# Designing a minibinder for a Nocardioides UspA domain-containing protein

The target is a UspA domain-containing protein from Nocardioides, and the sequence shown may be one domain of it.

Target sequence: MTVLIAYTPSETSREVLDTGLRYARSLGEQALVLNVLTESAPLVESALSPDGVAALTDELDASEASAEQVRNPDVADAVLTRAGEIGASLVVVGVRHRSPVGKLLLGSVSQRVVLESEVPVLCVK

Starting binder: EPEKKSRLIRLLREIAKEGAKRPDSYVYLVPKIGDEPAILNFSEDKDEAIKEIRDFIKRVKKLQ

This is the structural model for those sequences.
């Protein structure tokens, strides 16, 4: 089974990526790191460069993880669609804020993933 | 379903292990096997977060 990790450098800390990879390893599952390219500005901030994708791929143990880029103006749709295609067992997304009353503040992408996913969603700060 | 339940229990145990090692961590798990999300904040009181996971595992084991 595969853990899908949504990684958007402008919105997701590297710690979220590393945490998702650790959970995949601990579960004995492969990981797919998904970077979604949007055509909305700023595209540079939301995308890995070709060198960044290659560098990330080189860091990953190919027997345990891989990295992909897909083009989709709707990031949540890209994450949910890819999770379905690979039969993901877990989706990992980043969160940026917590409510003062203890409720989790989700960005619009994370909120849609949480609401629409058919598999467990792990939100990491 | 038995496979989803056992996988969720393994996930919850791994969250407890990783949270015990990493102060200042915060996770929110939406388990999709019932209606209750879990908020696990290891930065404020990791012993209480681990207790919450253990209690949540007990509830998951009772789901049929």
């Amino acid at each position: 089974m595969t853990v899908l990790i949504a990684y958007t450098p402008s919105e997701t800390s590297r710690e979220v990526l590393d945490t998702g990879l650790r959970y995949a390893r601990s579960l004995g599952e492969q990981a797919l790191v998904l970077n979604v390219l949007t055509e909305s500005a700023p595209l540079v901030e939301s995308a890995l460069s070709p060198d960044g994708v290659a560098a990330l791929t080189d860091e990953l143990d190919a027997s345990e993880a891989s990295a992909e880029q897909v083009r989709n103006p709707d990031v949540a749709d890209a994450v949910l669609t890819r999770a379905g295609e690979i039969g993901a067992s877990l989706v990992v997304v980043g969160v940026r804020h917590r409510s003062p009353v203890g409720k989790l503040l989700l960005g619009s992408v994370s909120q849609r993933v949480v609401l629409e996913s058919e598999v467990p969603v792990l939100c990491v700060k | 379903e038995p496979e989803k339940k056992s996988r969720l229990i393994r996930l919850l145990r791994e969250i407890a292990k990783e949270g015990a090692k990493r102060p200042d961590s915060y996770v929110y798990l939406v388990p999709k096997i019932g209606d209750e999300p879990a908020i696990l904040n290891f930065s404020e009181d990791k012993d209480e977060a681990i207790k919450e996971i253990r209690d949540f595992i007990k509830r998951v084991k009772k789901l049929q």

All structures and outcomes here are computed, not measured, with binding predicted from how a model scores the interface.

## The binder's helix start and the loop after its strand

What happens when binder arginine 7 goes to lysine and serine 43 to asparagine? Predicted affinity falls, and the starting design remains the incumbent. Lys7 keeps the helix's salt bridge to target Glu29 but gives up arginine's contact with target Met1, while binder Tyr26 loses target Arg98. Position 43 has no steady target contact in either form. The lost packing may matter, though neither substitution is tested alone.

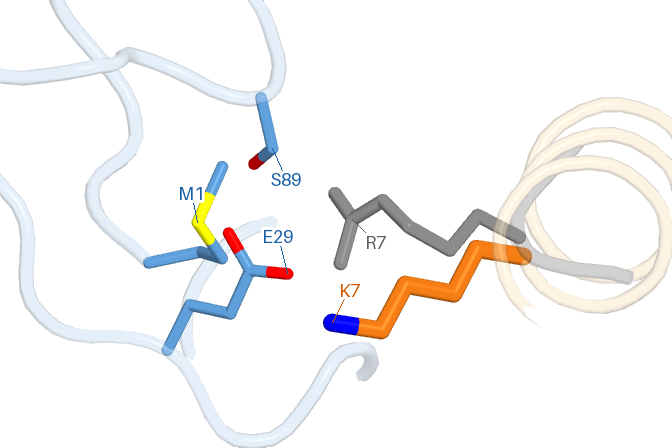
Arginine 7 to lysine near target Met1, Glu29 and Ser89, with the old side chain gray, the new one orange and target residues blue, as in all close-ups. Here and below, any dashes link polar atoms that lie close in one sampled model; the discussion ignores those that don't recur across predictions.

How does the binder fare with lysine 32 to phenylalanine? The substitution is expected to hurt greatly. From its loop, Lys32 hydrogen-bonds to the backbone of target Val114 and Ser117 and lies against Ser117, Val119 and Pro120. Phenylalanine's side chain cannot donate such bonds, which may be why the model no longer places the binder with confidence.

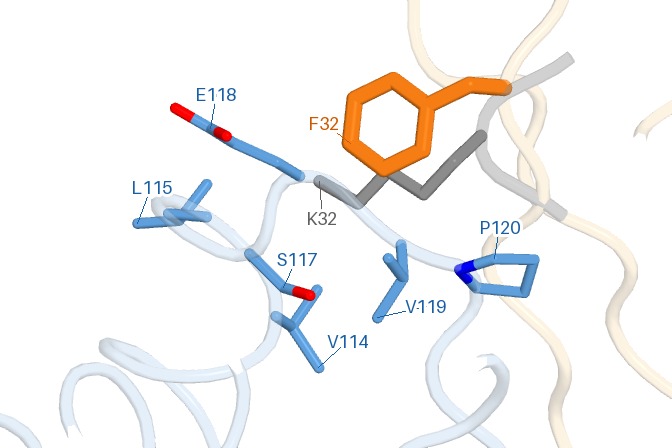
Lysine 32 to phenylalanine, with target Val114, Ser117, Val119 and Pro120.

What about lysine 32 to tyrosine? This design is inferior by the score. Tyr32 only grazes target Glu118, and the binder's strand loses contacts too, including the backbone hydrogen bond from Tyr26 to target Lys125. A hydroxyl on a rigid ring seems a poor replacement for a flexible, charged amine that can reach backbone carbonyls.

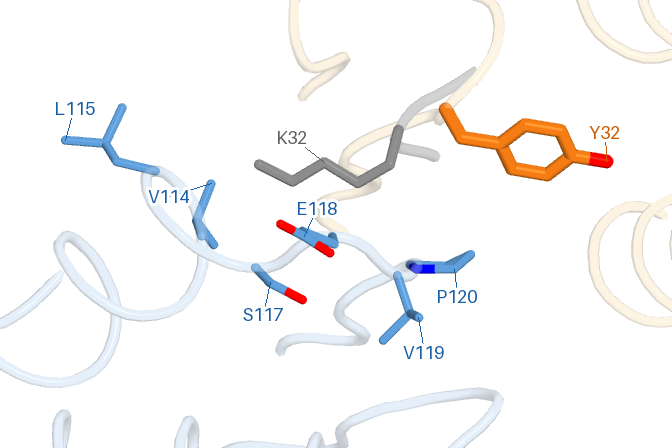
Lysine 32 to tyrosine, with target Val114, Ser117, Glu118 and Val119.

## The binder's strand and the loop leading into it

What follows from glycine 19 to leucine together with serine 25 to glutamate? Predicted affinity rises sharply, and this design becomes the incumbent. Ser25 had no steady contact, whereas Glu25 forms a salt bridge with target Arg22 and both hydrogen-bonds to and rests against target Tyr23. Leu19, like the glycine, makes no steady target contact, but it may stabilize the binder's helix. The trial cannot divide the credit between them.

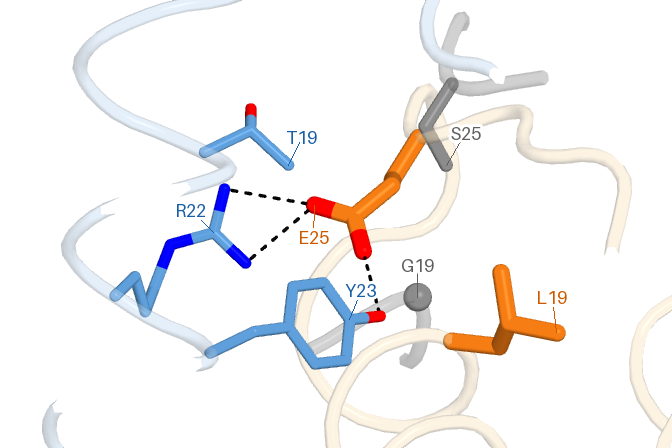
Serine 25 to glutamate and glycine 19 to leucine, with target Thr19, Arg22 and Tyr23.

Does pairing glutamate 14 to alanine with valine 30 to phenylalanine make a difference? The prediction hardly moves, so the incumbent stays. On the helix, Ala14 keeps target Leu27 but lets go of Ser26. On the strand, Phe30 trades side-chain contact with target Val121 for Leu104 and Cys123, keeping Val114 and the backbone hydrogen bond to Val121. The effects may be small, or may cancel.

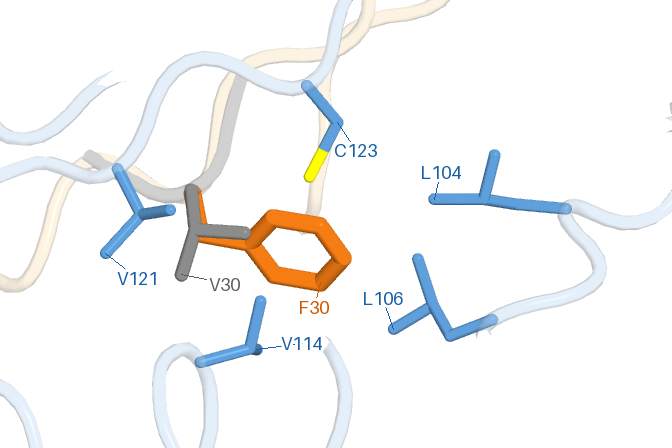
Valine 30 to phenylalanine, with target Leu104, Val114, Val121 and Cys123.

Suppose valine 30 and lysine 32 both go to tyrosine: what then? The pair is expected to hurt. Tyr30 retains its backbone bond but no longer nestles against target Val121. Tyr32 touches target Val119 and forfeits lysine's hydrogen bonds to the backbone of Val114, Leu115 and Ser117. Since Tyr32 was unfavorable alone, it is the likelier cause.

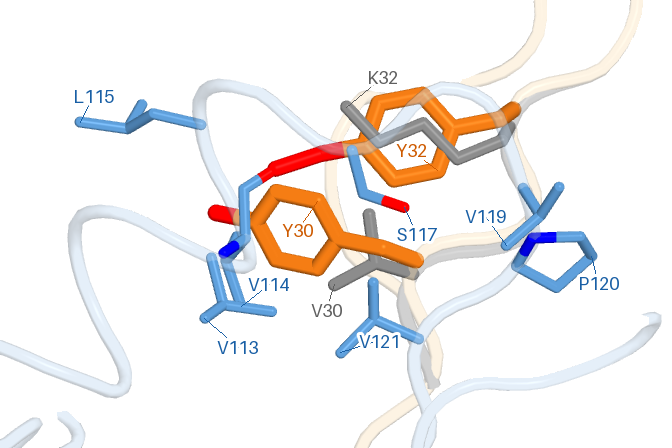
Lysine 32 and valine 30 to tyrosine, with target Val114, Leu115, Ser117, Val119 and Val121.

How does binder arginine 22 to glutamate perform alongside valine 30 to phenylalanine? Predicted affinity drops. The binder's Arg22 lies against the target's Arg22, so reversing its charge might look attractive, but Glu22 makes only faint contact and no salt bridge. Phe30 again meets target Val114 and Cys123. Its earlier neutral showing points tentatively to Glu22 as the cost, perhaps through lost packing.

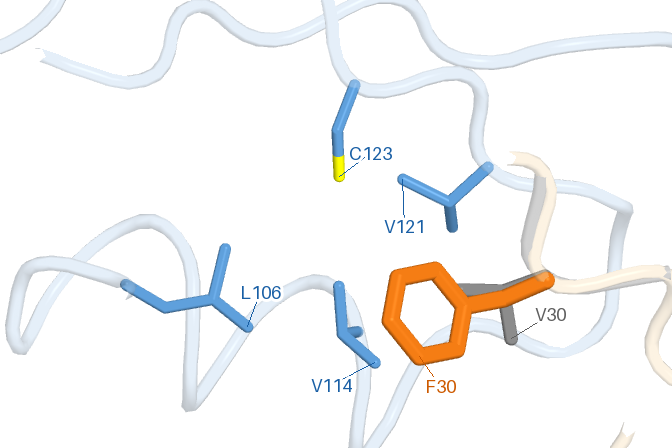
Valine 30 to phenylalanine, with target Leu106, Val114, Val121 and Cys123.

What does glutamate 25 to glutamine do? By the score, the two designs are about level, and the incumbent is kept. Gln25 preserves the hydrogen bond to target Tyr23, while losing the packing against that ring and the salt bridge to target Arg22. The negative charge therefore appears dispensable, and reaching Tyr23 with a polar group may matter more.

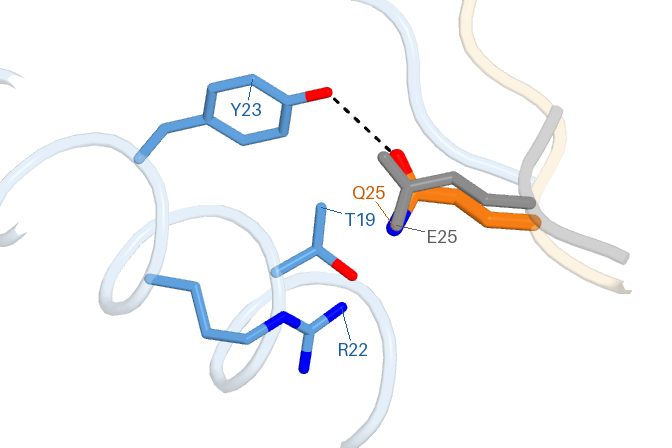
Glutamate 25 to glutamine, with target Thr19, Arg22 and Tyr23.

## The helix face and the target surface around Leu122

What comes of combining leucine 8 to tyrosine, glutamate 14 to tyrosine and glutamate 25 to aspartate? The result is far inferior by the score. Tyr8 gains firmer contact with target Pro120, but Tyr14 loses Ser26 and Leu27, and binder Leu11 parts from target Leu90. The shorter Asp25 keeps the salt bridge to target Arg22 yet no longer engages Tyr23. Bulky rings may unseat the helix, although any of the substitutions could contribute.

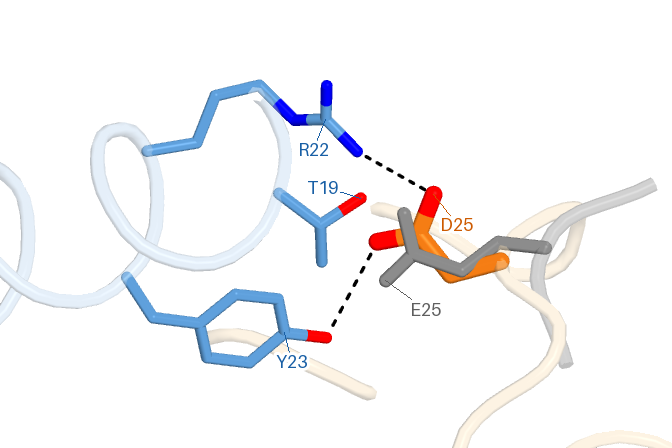
Glutamate 25 to aspartate, with target Thr19, Arg22 and Tyr23.

And lysine 4 to threonine with isoleucine 15 to glutamate? Predicted affinity falls steeply, and the model cannot settle on a reliable bound arrangement. Lys4 only brushed target Glu118, whereas Ile15 sat against target Tyr23 and Leu122. Putting a charge into that hydrophobic patch is the more plausible explanation, because burying a carboxylate strips away its water.

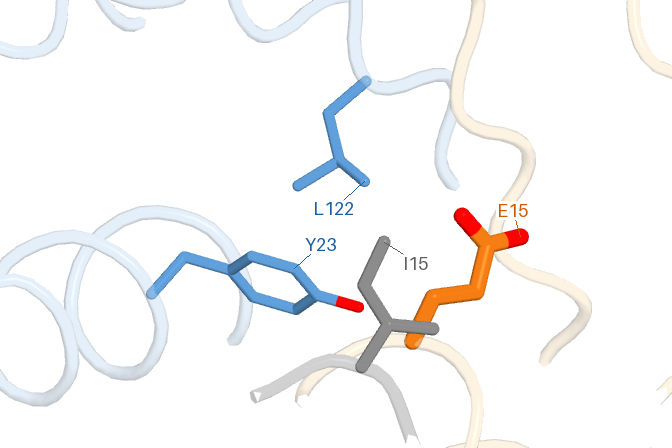
Isoleucine 15 to glutamate, with target Tyr23 and Leu122.

What is the effect of leucine 29 to alanine? It is expected to hurt badly. Leu29 extends from the binder's strand onto target Leu122, while alanine merely skims Val121. Other contacts go too, including the hydrogen bonds from binder Glu25 to target Tyr23 and from binder Lys32 to target Val114. The leucine's bulk probably helps hold the surrounding interface in position.

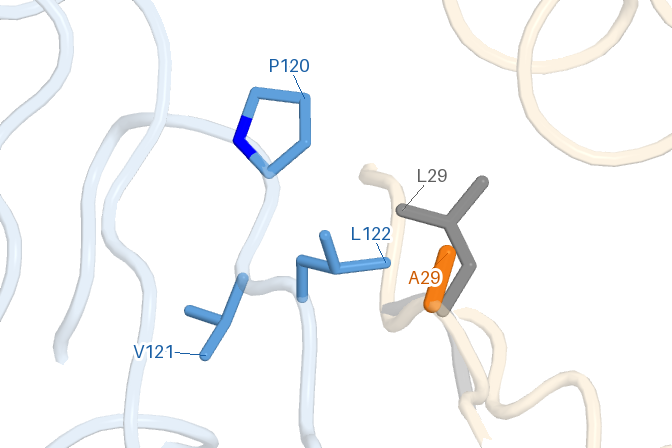
Leucine 29 to alanine, with target Pro120, Val121 and Leu122.

How does glutamate 14 to threonine compare? Predicted affinity rises, making this the new incumbent. Thr14 touches the same target residues, Ser26 and Leu27. Nearby, binder Leu11 gains target Pro120 and binder Glu18 gains a hydrogen bond to target Ser26, though binder Leu29 loses its contact with Leu122. A compact, uncharged residue may let the helix settle better, but the contacts give no clear explanation.

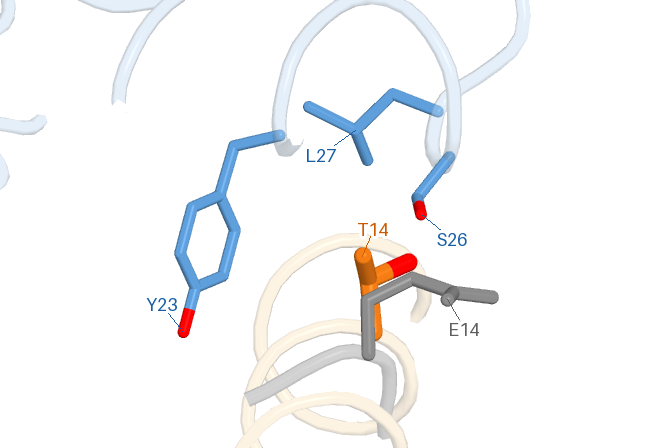
Glutamate 14 to threonine, with target Tyr23, Ser26 and Leu27.

## The paired strands and the neighboring helix

What if tyrosine 28 goes to isoleucine, valine 30 to alanine and glutamate 44 to glycine? The combination is expected to help, and all three substitutions enter the incumbent. Ile28 drops target Leu104 but still touches Cys123, and Ala30 drops side-chain contact with Val121 but still touches Val114. The backbone hydrogen bonds to Cys123 and Val121 survive, and position 44 stays without steady target contact. Smaller side chains might ease the strand pairing, but the contacts do not account for the gain, and no substitution is isolated.

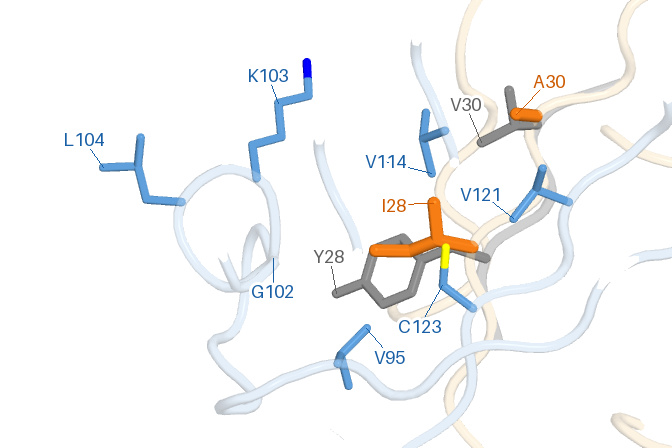
Tyrosine 28 to isoleucine and valine 30 to alanine, with target Leu104, Val114, Val121 and Cys123.

Where does tyrosine 26 to isoleucine leave the design? Predicted affinity is essentially unchanged, and Tyr26 stays. Ile26 exchanges target Arg98 for Leu104 and Lys125, while binder Glu25 loses its hydrogen bond to Tyr23 and binder Val27 loses Leu122. This end of the strand seems to accept different ways of meeting the target.

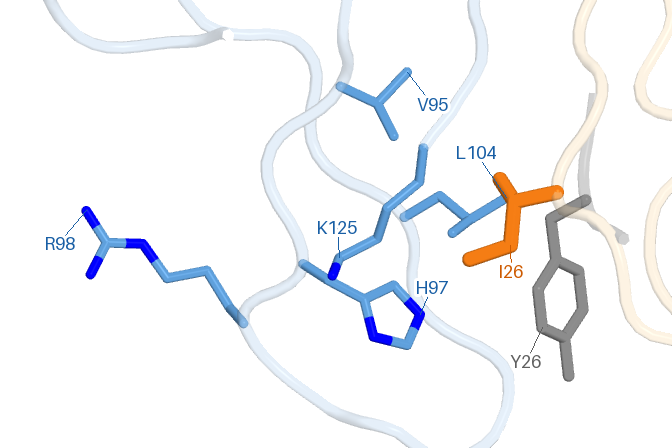
Tyrosine 26 to isoleucine, with target Arg98, Leu104 and Lys125.

What results from arginine 7 to lysine, leucine 11 to isoleucine and alanine 30 to leucine? Together they bring a large fall in predicted affinity. Lys7 scarcely reaches target Met1, and Ile11 shifts from Leu27 and Leu90 to Ser89 and Pro120. Leu30 loses Val114 and the backbone bond to Val121, and binder Ile15 separates from target Leu122. Both helix and strand appear displaced. Size at position 30 is an unconvincing explanation by itself, since phenylalanine kept that backbone bond earlier.

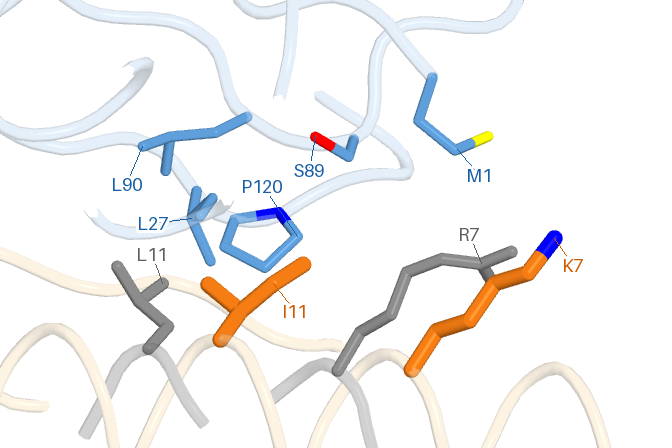
Leucine 11 to isoleucine and arginine 7 to lysine, with target Met1, Leu27, Ser89, Leu90 and Pro120.

## Around the target's Arg22 and Tyr23

How do binder arginine 22 to tyrosine, tyrosine 26 to glutamate and asparagine 41 to aspartate work together? They roughly tie with the incumbent by the score and are not kept. Tyr22 rests against target Arg22 without the like-charge pairing, and Glu26 forms salt bridges with target Arg98 and Lys125. Asp41 loses a marginal contact with target Lys103. The tidier electrostatics bring no predicted benefit, perhaps because water competes for these charges.

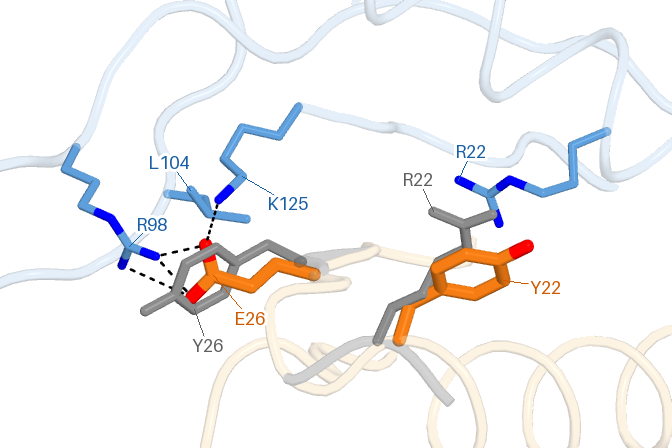
Tyrosine 26 to glutamate and binder arginine 22 to tyrosine, with target Arg22, Arg98 and Lys125.

Do glutamate 18 to serine and aspartate 24 to glutamate shift the prediction? They are expected to make little difference, so the incumbent stands. Glu18 lay against target Arg22 and Tyr23 and formed a salt bridge with the arginine, whereas Ser18 offers just a hydrogen bond to it. Position 24 has no steady target contact either way. Here too, a salt bridge to target Arg22 looks replaceable.

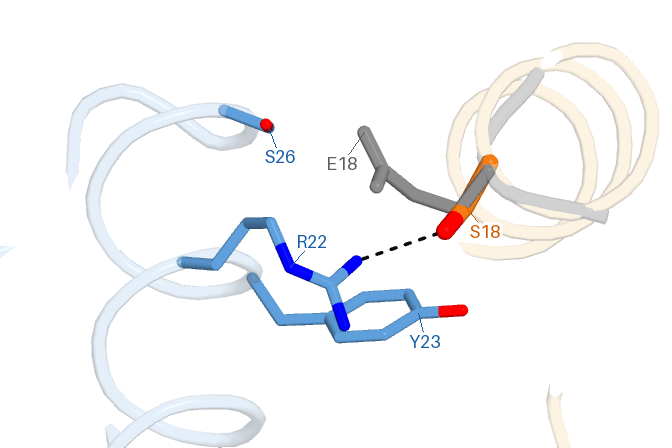
Glutamate 18 to serine, with target Arg22, Tyr23 and Ser26.

What about threonine 14 to valine, isoleucine 15 to valine and binder arginine 22 to tyrosine? Predicted affinity holds about steady, and the incumbent is retained. Val14 adds target Ser26 and Leu27 to the Tyr23 contact that threonine now makes. The shorter Val15 only just reaches Tyr23 and Leu122, and Tyr22 again lies against target Arg22. Fuller packing at position 14 may offset thinner packing at 15.

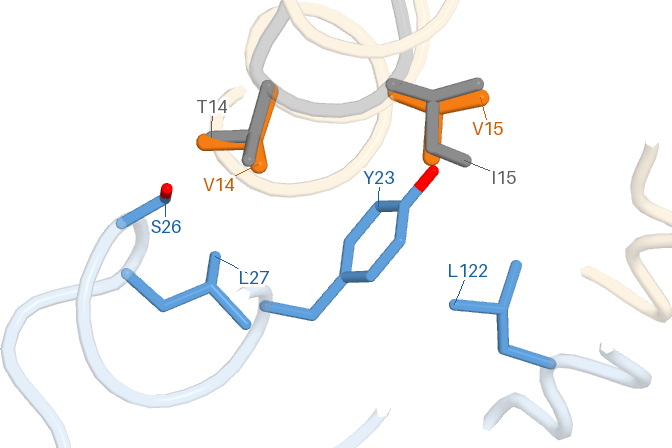
Threonine 14 and isoleucine 15 to valine, with target Tyr23, Ser26, Leu27 and Leu122.

## The whole interface

The best design carries glutamate 14 to threonine, glycine 19 to leucine, serine 25 to glutamate, tyrosine 28 to isoleucine, valine 30 to alanine and glutamate 44 to glycine. It is far superior to the start by the score, and its interface is predicted with confidence.

Final binder: EPEKKSRLIRLLRTIAKELAKRPDEYVILAPKIGDEPAILNFSGDKDEAIKEIRDFIKRVKKLQ

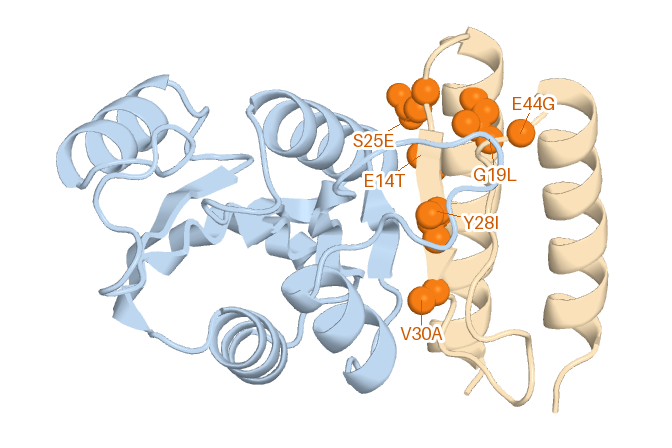
The final complex, with the target pale blue, the binder pale orange and side chains that differ from the start as orange spheres.

The predictions favor a binder strand that pairs with the target's backbone at Val121 and Cys123, with compact side chains at binder positions 28 and 30 in the best design. Binder Lys32 should remain to hydrogen-bond with the backbone of target Val114, Leu115 and Ser117, since both aromatic replacements lower predicted affinity.

They also favor hydrophobic cover from binder Leu11 over target Leu27 and Leu90, Ile15 over Tyr23 and Leu122, and Val27 and Leu29 over Leu122. Trimming Leu29 to alanine is strongly disfavored. Charge at 15, tyrosines at 8 and 14, and lysine at 7 are also best avoided, though that evidence comes from combined substitutions.

At the edges, the predictions prefer threonine to glutamate at binder position 14, and glutamate or glutamine at 25, long enough to hydrogen-bond with target Tyr23. Positions 18 and 26 appear tolerant, and position 22 seems to accept arginine or tyrosine. Extra salt bridges appear to matter less than preserving the backbone hydrogen bonds and the hydrophobic fit.